The target is a YbaK/aminoacyl-tRNA synthetase-associated domain-containing protein from Archaea.

Target sequence: MGILQLKLIKELLDGNKIFYNVSEHEPVYTSEQAARVRGVDLKTGVKALVLRREDGGYVMGLVAGDRKIDLKKLAGVVGTKKLRLASPQEVLEITGCEVGSVHPFGNLHGLPVYLDSSILENDMVNFNAGLHTVSIQMKAKDLIKVIKPVIDSFSRL

Starting nanobody, numbered sequentially along the chain: QVQLVETGGGSVQAGDSLTLSCAASERNSNIYKMGWYRQVPGKEREPVAALYLPVGLTNYADSVEGRFTISRDNAKNTMYLRMSSLKPEDTAVYYCAAVGMRNGRGAYIYWGQGTQVTVSS

Co-folded model of the target and the binder:
Amino acid sequence: MGILQLKLIKELLDGNKIFYNVSEHEPVYTSEQAARVRGVDLKTGVKALVLRREDGGYVMGLVAGDRKIDLKKLAGVVGTKKLRLASPQEVLEITGCEVGSVHPFGNLHGLPVYLDSSILENDMVNFNAGLHTVSIQMKAKDLIKVIKPVIDSFSRL
Amino acid sequence: QVQLVETGGGSVQAGDSLTLSCAASERNSNIYKMGWYRQVPGKEREPVAALYLPVGLTNYADSVEGRFTISRDNAKNTMYLRMSSLKPEDTAVYYCAAVGMRNGRGAYIYWGQGTQVTVSS
């Protein structure tokens, strides 16, 4: 399931002539594990969270690896009364990825993407590429160029 | 909004072939992914095959790889699942599904009603 996601990401980035690095590593399941294996600061990680609106639609929230999503703030940014994290089954059905391996390119799934402004404090960002064993590194500005997210503040330490 | 209608289910013998069809109608939605899922009573729905429309890439569950083929006729807006070398373990209700964006509000998943496939020894 996730190898197809990596292929889709590469085609998207190559099609936009974006420079990126791909690395393989032992499986990681948390942002802390990922930062350790990648040898980078936790804050450079991008967590991709799938969230469900009250009306049954899904959106994606991106927060830095050292941050926690503030669901109430994000609900306000999205313009919905309530948001909840999608279940593991919902994540699989929407993204084709397992929880913990979801990549930030929600535009490939038709997900509106909301990016927390703390991510922009980094020059380079790191994230899972649809697999627990594969990471991509690229410039934060290029991530924005490709995804075209709504940028706002919806995280806390 | 997307409406999905499955056809082509039925009862067959092990080793037979069967083709499922899923006709889609779209209103105010761009479809990003279509696929087939199956469900055995008492278990969660499991993915069988997926088609990612912007690129046309396909993906299959390990249990059906090499036996099942997903395809789409864009002119008829119809997706197919060709199932060959069927096994009793393939017995399930088969659902087609689509993921699409509606008016920029979110991605929505749409399900068909399901069609029974029964494979006898």
């Amino acid at each position: 399931m996730g190898i197809l996601q990596l292929k889709l990401i590469k085609e998207l980035l190559d099609g936009n002539k974006i420079f990126y690095n791909v690395s393989e590593h032992e499986p990681v399941y948390t942002s802390e594990q990922a930062a350790r294996v990648r040898g980078v600061d936790l804050k450079t990680g991008v967590k991709a969270l799938v969230l469900r609106r009250e009306d049954g639609g899904y959106v994606m929230g991106l927060v830095a690896g050292d941050r926690k999503i503030d669901l109430k703030k994000l609900a306000g940014v999205v313009g919905t009364k309530k948001l909840r994290l999608a279940s593991p089954q919902e994540v699989l059905e929407i993204t084709g990825c397992e929880v913990g391996s979801v990549h930030p390119f929600g535009n490939l799934h038709g997900l509106p993407v909301y990016l927390d402004s703390s991510i922009l404090e980094n020059d380079m960002v790191n994230f899972n590429a649809g697999l627990h064993t594969v990471s991509i590194q690229m410039k934060a500005k290029d991530l924005i160029k490709v995804i075209k997210p709504v940028i706002d503040s919806f995280s806390r330490l | 909004q997307v409406q999905l209608v499955e056809t082509g289910g039925g009862s067959v013998q092990a080793g037979d072939s069967l083709t499922l069809s899923c006709a889609a109608s779209e209103r105010n939605s761009n479809i990003y992914k279509m696929g087939w899922y199956r469900q055995v009573p008492g278990k969660e729905r499991e993915p069988v095959a997926a088609l990612y429309l912007p690129v046309g890439l396909t993906n299959y569950a390990d249990s059906v790889e090499g036996r099942f083929t997903i395809s789409r006729d864009n002119a008829k807006n119809t997706m197919y699942l060709r199932m060959s070398s069927l096994k009793p373990e393939d017995t399930a209700v088969y659902y087609c599904a689509a993921v699409g964006m509606r008016n920029g509000r979110g991605a929505y998943i749409y399900w068909g009603q399901g069609t029974q496939v029964t494979v006898s020894s």

The structures and effects described here are a model's predictions and have not been verified by experiment.

The sequence containing K33→R is predicted to bind the target more tightly than the starting design. In the binder's CDR1, K33 hydrogen-bonds to the backbone of E93, on a target helix. Arginine keeps that bond and also reaches the backbone of I94, probably because its guanidinium can serve neighbouring carbonyls at once. This design becomes the parent.

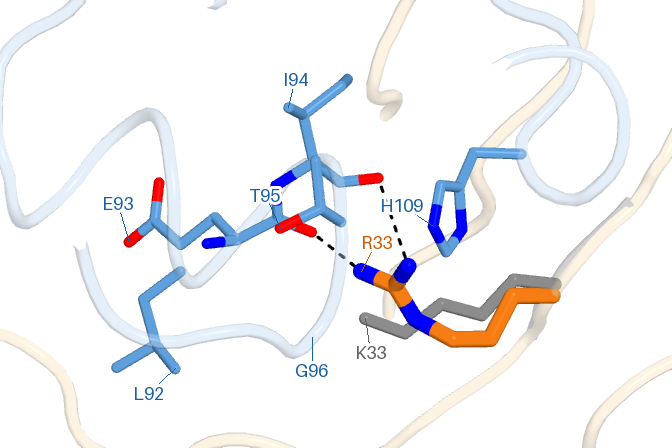
K33→R beside target E93, I94 and H109, with the old side chain gray, the new one orange and the target's residues blue. Here and below, any dashes link polar atoms that lie close in one sampled model; the text follows the consensus of the predictions, so the two can differ.

If the binder undergoes R33→A, its complex is expected to form far less readily. The model can no longer place the binder reliably. A methyl group cannot bond to the backbone of target E93 and I94, which suggests that those bonds are an important anchor. We keep the arginine.

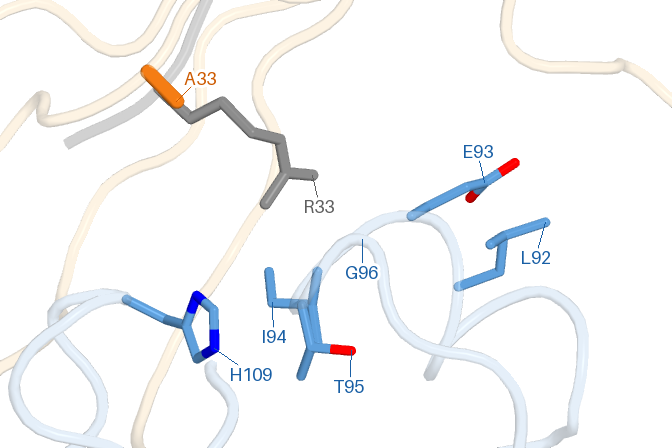
R33→A overlaid on the parent's pose, near target E93, I94 and H109.

The bottom line on R105→K is essentially unaffected predicted binding. This CDR3 residue bonds to target R53 through its own backbone, which lysine does equally well. The close approach between the two positive side chains disappears, but to no evident benefit, and the parent stands.

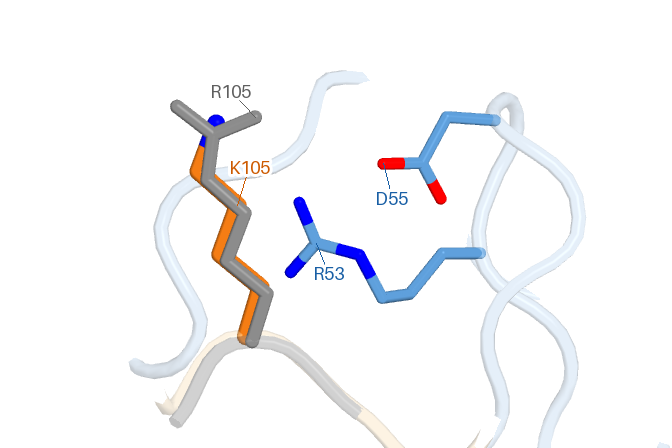
R105→K with target R53 and D55.

The sequence containing A107→V + Y108→H + I109→L is modelled as binding much more loosely. Valine preserves CDR3's main-chain bond to the target strand at Y58, but histidine loses the tyrosine's hydrogen bond to target D55. Binder positions 99, 107 and 109 all lose their packing against target I94. The loop seems to fit less snugly, though no single replacement can be blamed, and none is kept.

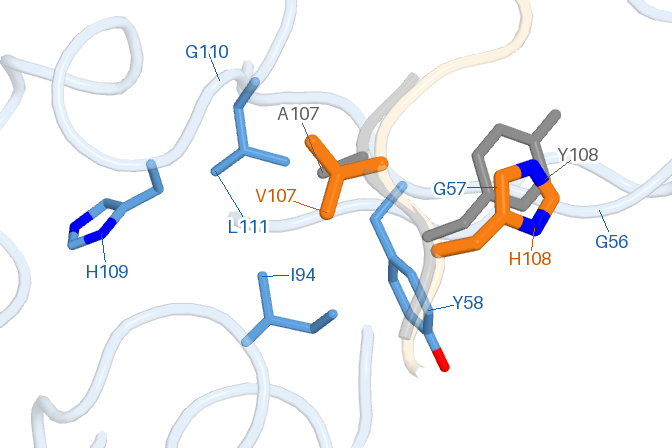
A107→V + Y108→H among target G56, G57, Y58, I94 and L111.

With I109→R, the complex is predicted to form much less readily. The parent's isoleucine lies against target E93 and I94, whereas the arginine design has no dependable binding geometry. A nearby glutamate might seem to invite a positive charge, but the nonpolar contact with I94 probably matters more. Isoleucine stays.

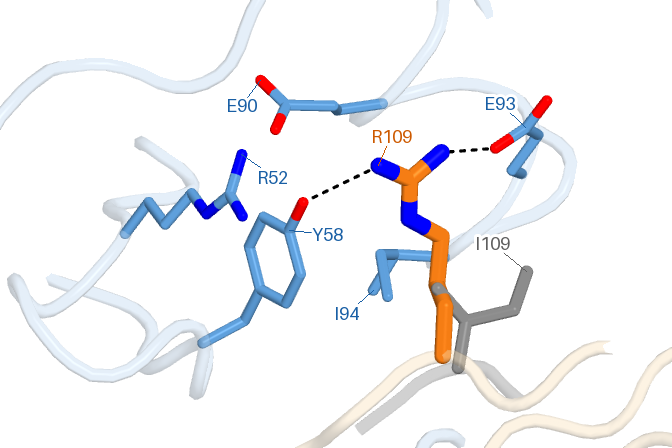
I109→R near target Y58, E93 and I94.

For T58→F + A107→E + Y108→H, the computed verdict is far poorer binding, and the design is dropped. No convincing complex emerges. In the parent, binder T58 in CDR2 only grazes target L4, while A107 sits against target I94 and L111. A carboxylate among those aliphatic side chains could be costly, as could removing the tyrosine that bonds to target D55, but the effects cannot be separated.

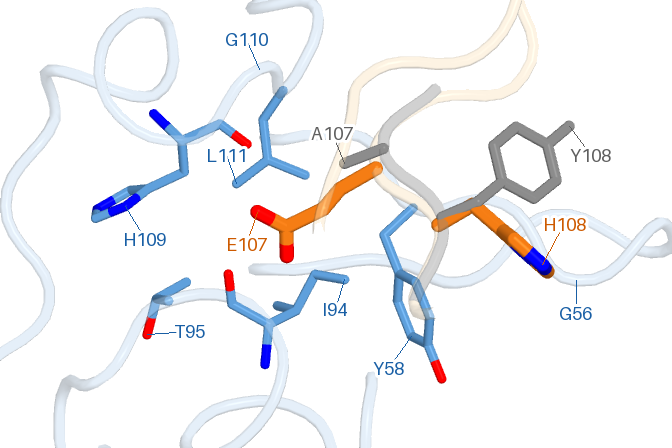
A107→E + Y108→H overlaid on the parent's pose, near target G56, Y58, I94 and L111.

The sequence containing M101→L + R105→K + A107→N is expected to bind far more loosely, so the parent remains. Again the placement is uncertain. The lysine was harmless alone, which turns suspicion to the other CDR3 replacements. Leucine alters the side chain resting on target G110, and asparagine brings a larger, polar group to the hydrophobic site at target I94 and L111.

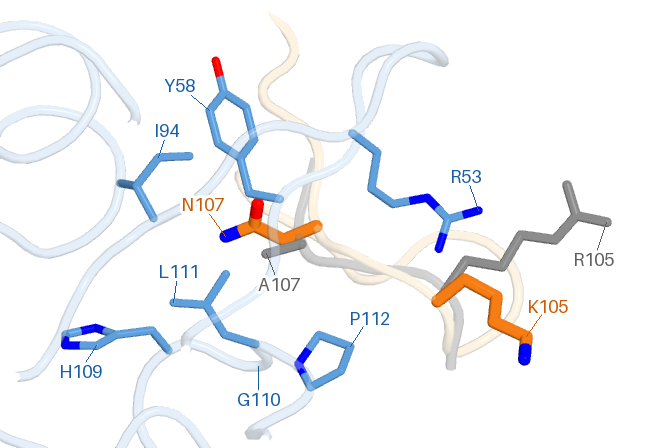
A107→N + R105→K with target R53, Y58, I94 and L111.

If the binder undergoes G106→D + A107→Y + Y108→R, its modelled complex forms far less readily. The parent runs a glycine and an alanine along the target near Y58, then reaches target D55 with Y108. The new design finds no well-defined position, plausibly because bulk and charge disturb this close approach of the main chains. It is set aside.

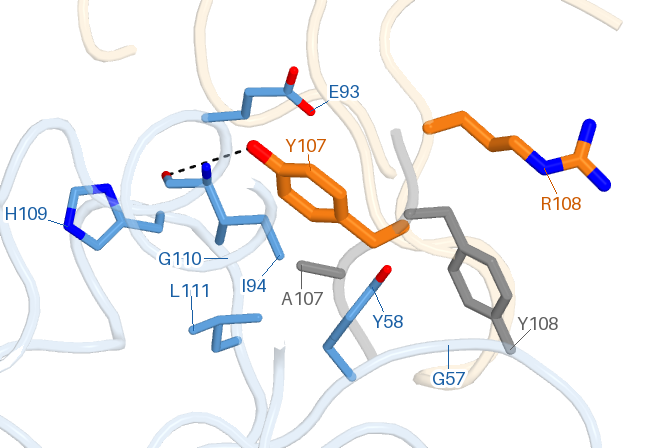
A107→Y + Y108→R near target G57, Y58, I94 and L111.

The upshot of P54→I + R105→K + G106→A is improved predicted binding. In CDR2, the proline has no lasting contact, while isoleucine brushes target N107 and L108. Nearby, binder Y52 gains contact with target H109, and binder V55 with target E11. In CDR3, alanine settles against target G57, although residue 105 gives up its backbone bond to target R53 and some packing is lost elsewhere. Since the lysine was neutral alone, the gain probably involves one or both of the other replacements. All three pass into the new parent.

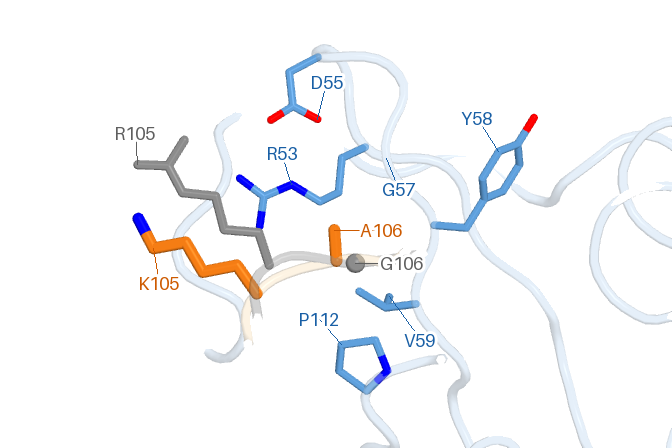
R105→K + G106→A with target R53, G57, Y58 and P112.

The sequence containing M101→L is predicted to bind about as tightly as the parent. Methionine covers G110 and P112 in a target loop; leucine retains only P112, while binder Y108 regains packing against target D55. Either hydrophobic side chain appears adequate here, and methionine is retained.

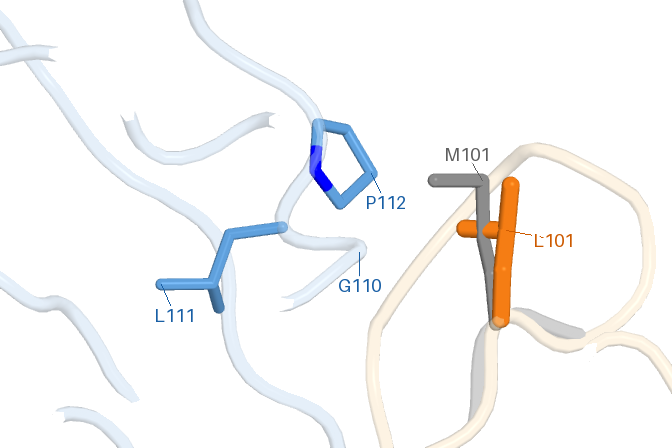
M101→L against target G110, L111 and P112.

Given Y52→R, the complex is expected to form much less readily. This CDR2 tyrosine lies against target L8 and H109 and hydrogen-bonds to target Q5 and the backbone of T95. With arginine, the model settles on no trustworthy arrangement. A flexible cation is probably a poor substitute for a rigid ring that combines packing with a well-placed hydroxyl, and the parent is unchanged.

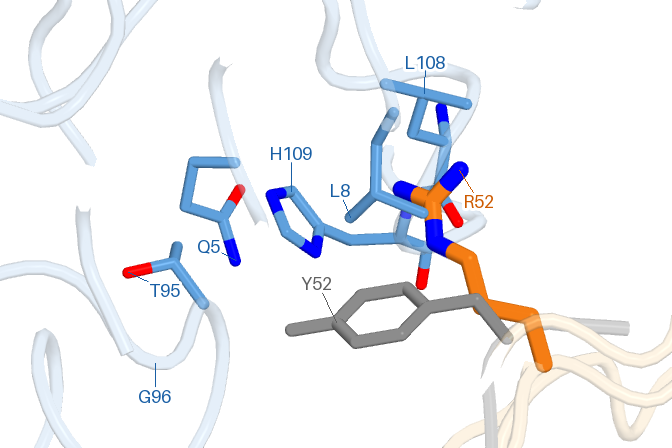
Y52→R overlaid on the parent's pose, among target Q5, L8, T95 and H109.

The bottom line on Y32→Q is better computed binding. The CDR1 tyrosine touches target H109 and G110, and glutamine keeps only G110. Its neighbour R33 now lies against H109, however, and framework P47 meets target G2 and I3, while binder Y52, N59 and I109 each shed some packing. Removing the ring may let the binder reseat more favourably, since glutamine's own contacts do not explain the gain. This becomes the parent.

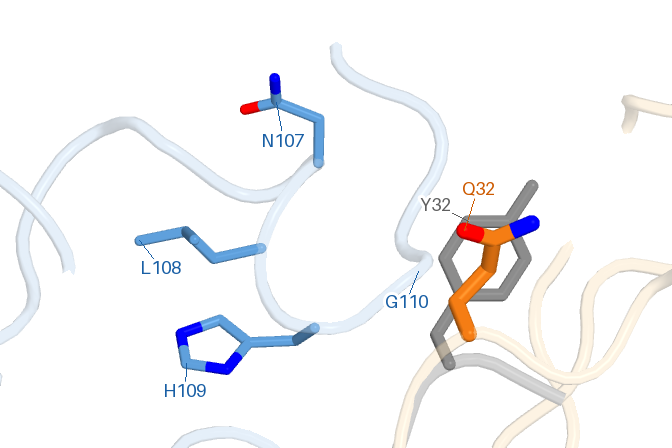
Y32→Q beside target L108, H109 and G110.

The sequence containing R33→Y is predicted to bind far more loosely. By now the arginine hydrogen-bonds to target H109 as well as to the backbone of E93 and I94, and it rests against I94 and H109. Tyrosine keeps only the packing with H109. Bulk alone apparently cannot replace the guanidinium's bonds, so arginine stays.

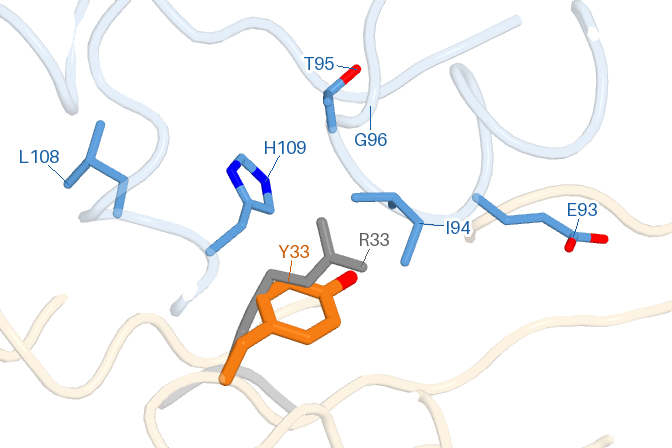
R33→Y among target E93, I94 and H109.

If the binder undergoes R33→N, its complex is modelled as forming less readily, though the penalty is smaller than with tyrosine. Asparagine can donate hydrogen bonds but seems too short to reach the backbone of target E93 and I94. It merely skims target L108 and H109, and binder Y52 loses touch with L108. We keep the parent.

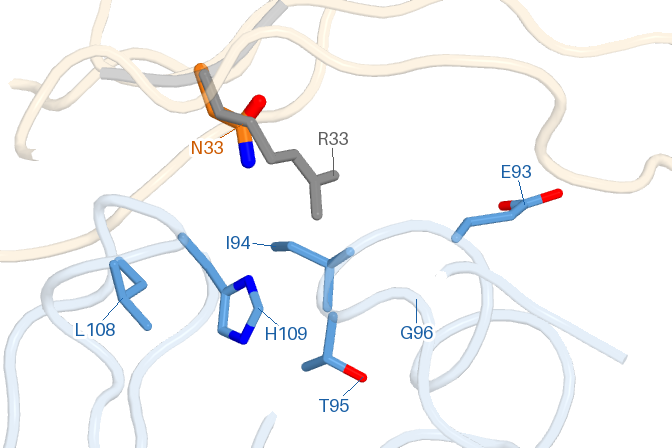
R33→N with target E93, I94, L108 and H109.

For I31→T + T58→A + V99→I, predicted binding comes out about the same. CDR1 position 31 makes no persistent contact either way, and binder position 58 bonds to target K7 through its backbone, which alanine preserves. In CDR3, isoleucine reaches target I94, where valine only grazed target H109. The extra contact brings no net gain in this combination, and the replacements are not adopted.

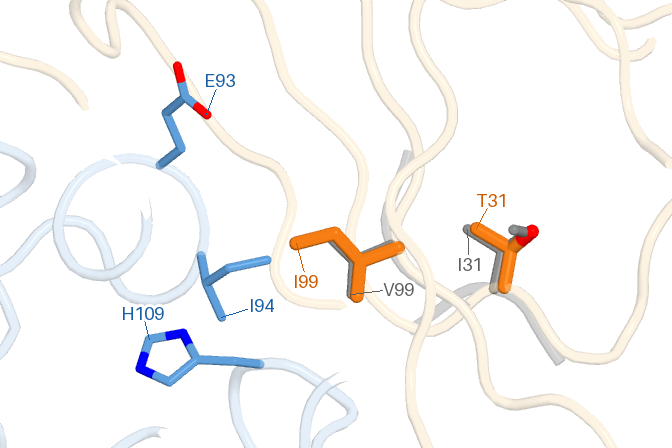
V99→I + I31→T with target E93, I94 and H109.

The sequence containing Y52→R, this time in the parent with Q32, is again expected to bind much more loosely. Here there is a structure to inspect. Arginine still touches target L8 and bonds to the backbone of L108, but the tyrosine's bond to Q5 and its packing with I3 and L108 are gone. Binder R33 also loses its bond to target E93, so the disturbance appears to spread into CDR1. Tyrosine stays.

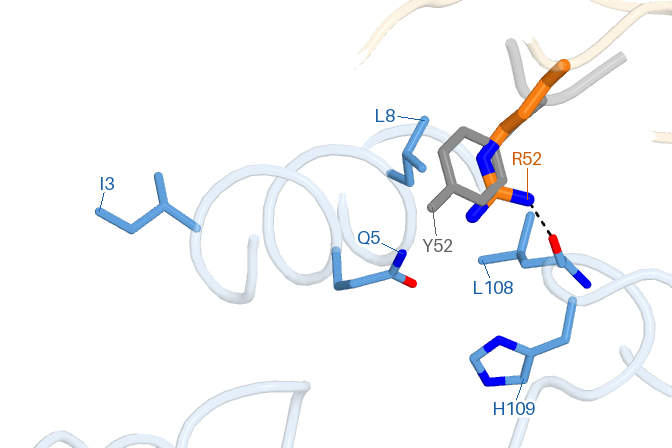
Y52→R among target I3, Q5, L8 and L108.

With N59→E, the predicted complex forms far less readily. This CDR2 asparagine lies against target I3 and K7 and hydrogen-bonds to the backbone of L4. Glutamate instead touches target M1 and L4 and bonds to Q5, while binder P47 loses G2 and I3. Lacking the amide's donor, it probably cannot hold the target's N-terminus in the same way, and it forms no salt bridge with K7. The parent stands.

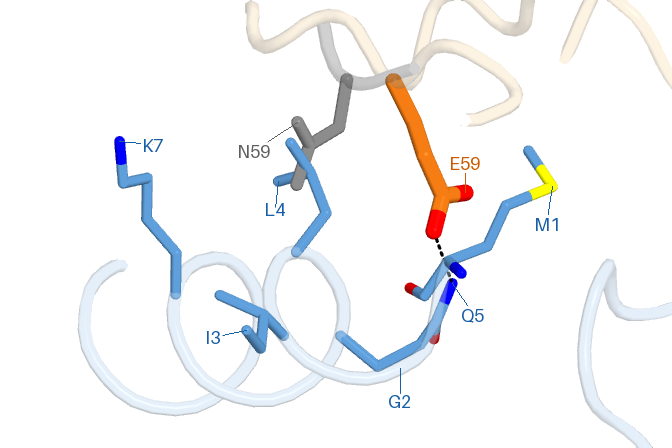
N59→E beside target M1, I3, L4, Q5 and K7.

The verdict on Y52→L + M101→F + Y108→N is much poorer modelled binding. Leucine keeps target L8 and L108 but loses I3 and the bond to Q5. Asparagine trades the tyrosine's bond to target D55 and its broad packing for a bond to the backbone of G57. Phenylalanine spreads over target G110, L111 and P112, and binder R102 pairs with D55, though it also approaches the like-charged target R53. Losing both tyrosines is a plausible but unisolated cause, and the design is not kept.

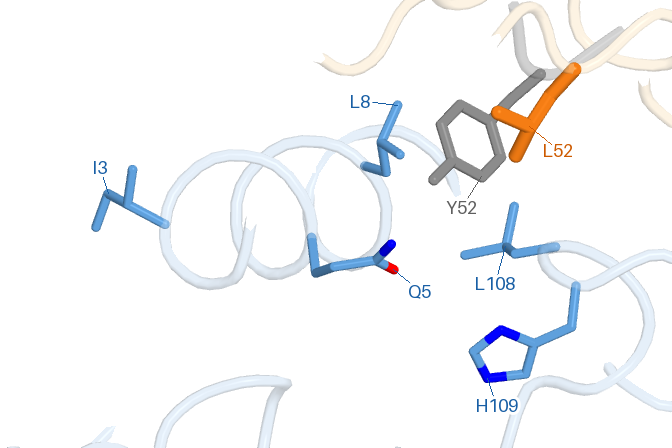
Y52→L among target I3, Q5, L8 and L108.

The best design overall carries Y32→Q + K33→R + P54→I + R105→K + G106→A. It is predicted to bind far better than the start, with a confidently modelled interface.

Its sequence: QVQLVETGGGSVQAGDSLTLSCAASERNSNIQRMGWYRQVPGKEREPVAALYLIVGLTNYADSVEGRFTISRDNAKNTMYLRMSSLKPEDTAVYYCAAVGMRNGKAAYIYWGQGTQVTVSS

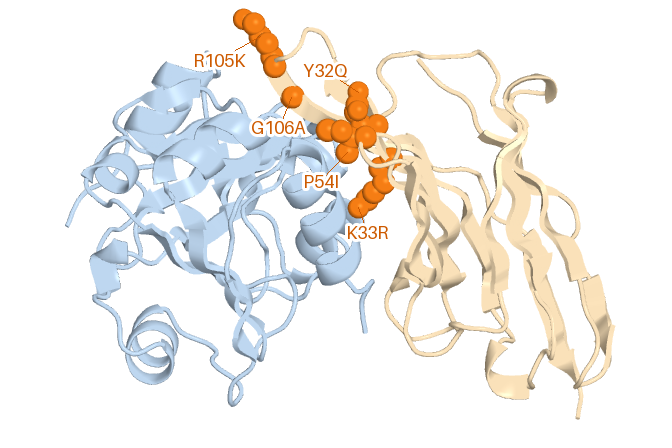
The whole final complex, with the target pale blue, the binder pale orange and the side chains that differ from the start as orange spheres.

The predictions favor arginine at binder position 33, where a long hydrogen-bond donor reaches target H109 and the backbone of E93 and I94. Lysine does less well, and alanine, asparagine and tyrosine all lose ground. Next door, glutamine is preferred to tyrosine at 32. Framework Y37, R45 and W111 also gather around target E93, though they were never varied.

In CDR2, the model favors tyrosine at 52, bonding to target Q5 while lying against I3, L8 and L108, and a neutral amide at 59 for the backbone of target L4. Isoleucine at 54 fits beside target L108, but was tested only in combination.

In CDR3, the favored pattern is small residues at 106 and 107 along the target strand at G57 and Y58, tyrosine at 108 for target D55, and isoleucine at 109 against target I94. The evidence for 106 to 108 comes from combined replacements. Position 101 accepts methionine or leucine, and 105 arginine or lysine. The changes to avoid, by these predictions, are arginine at 52 or 109, glutamate at 59, and combinations that enlarge 107 or remove the tyrosine at 108.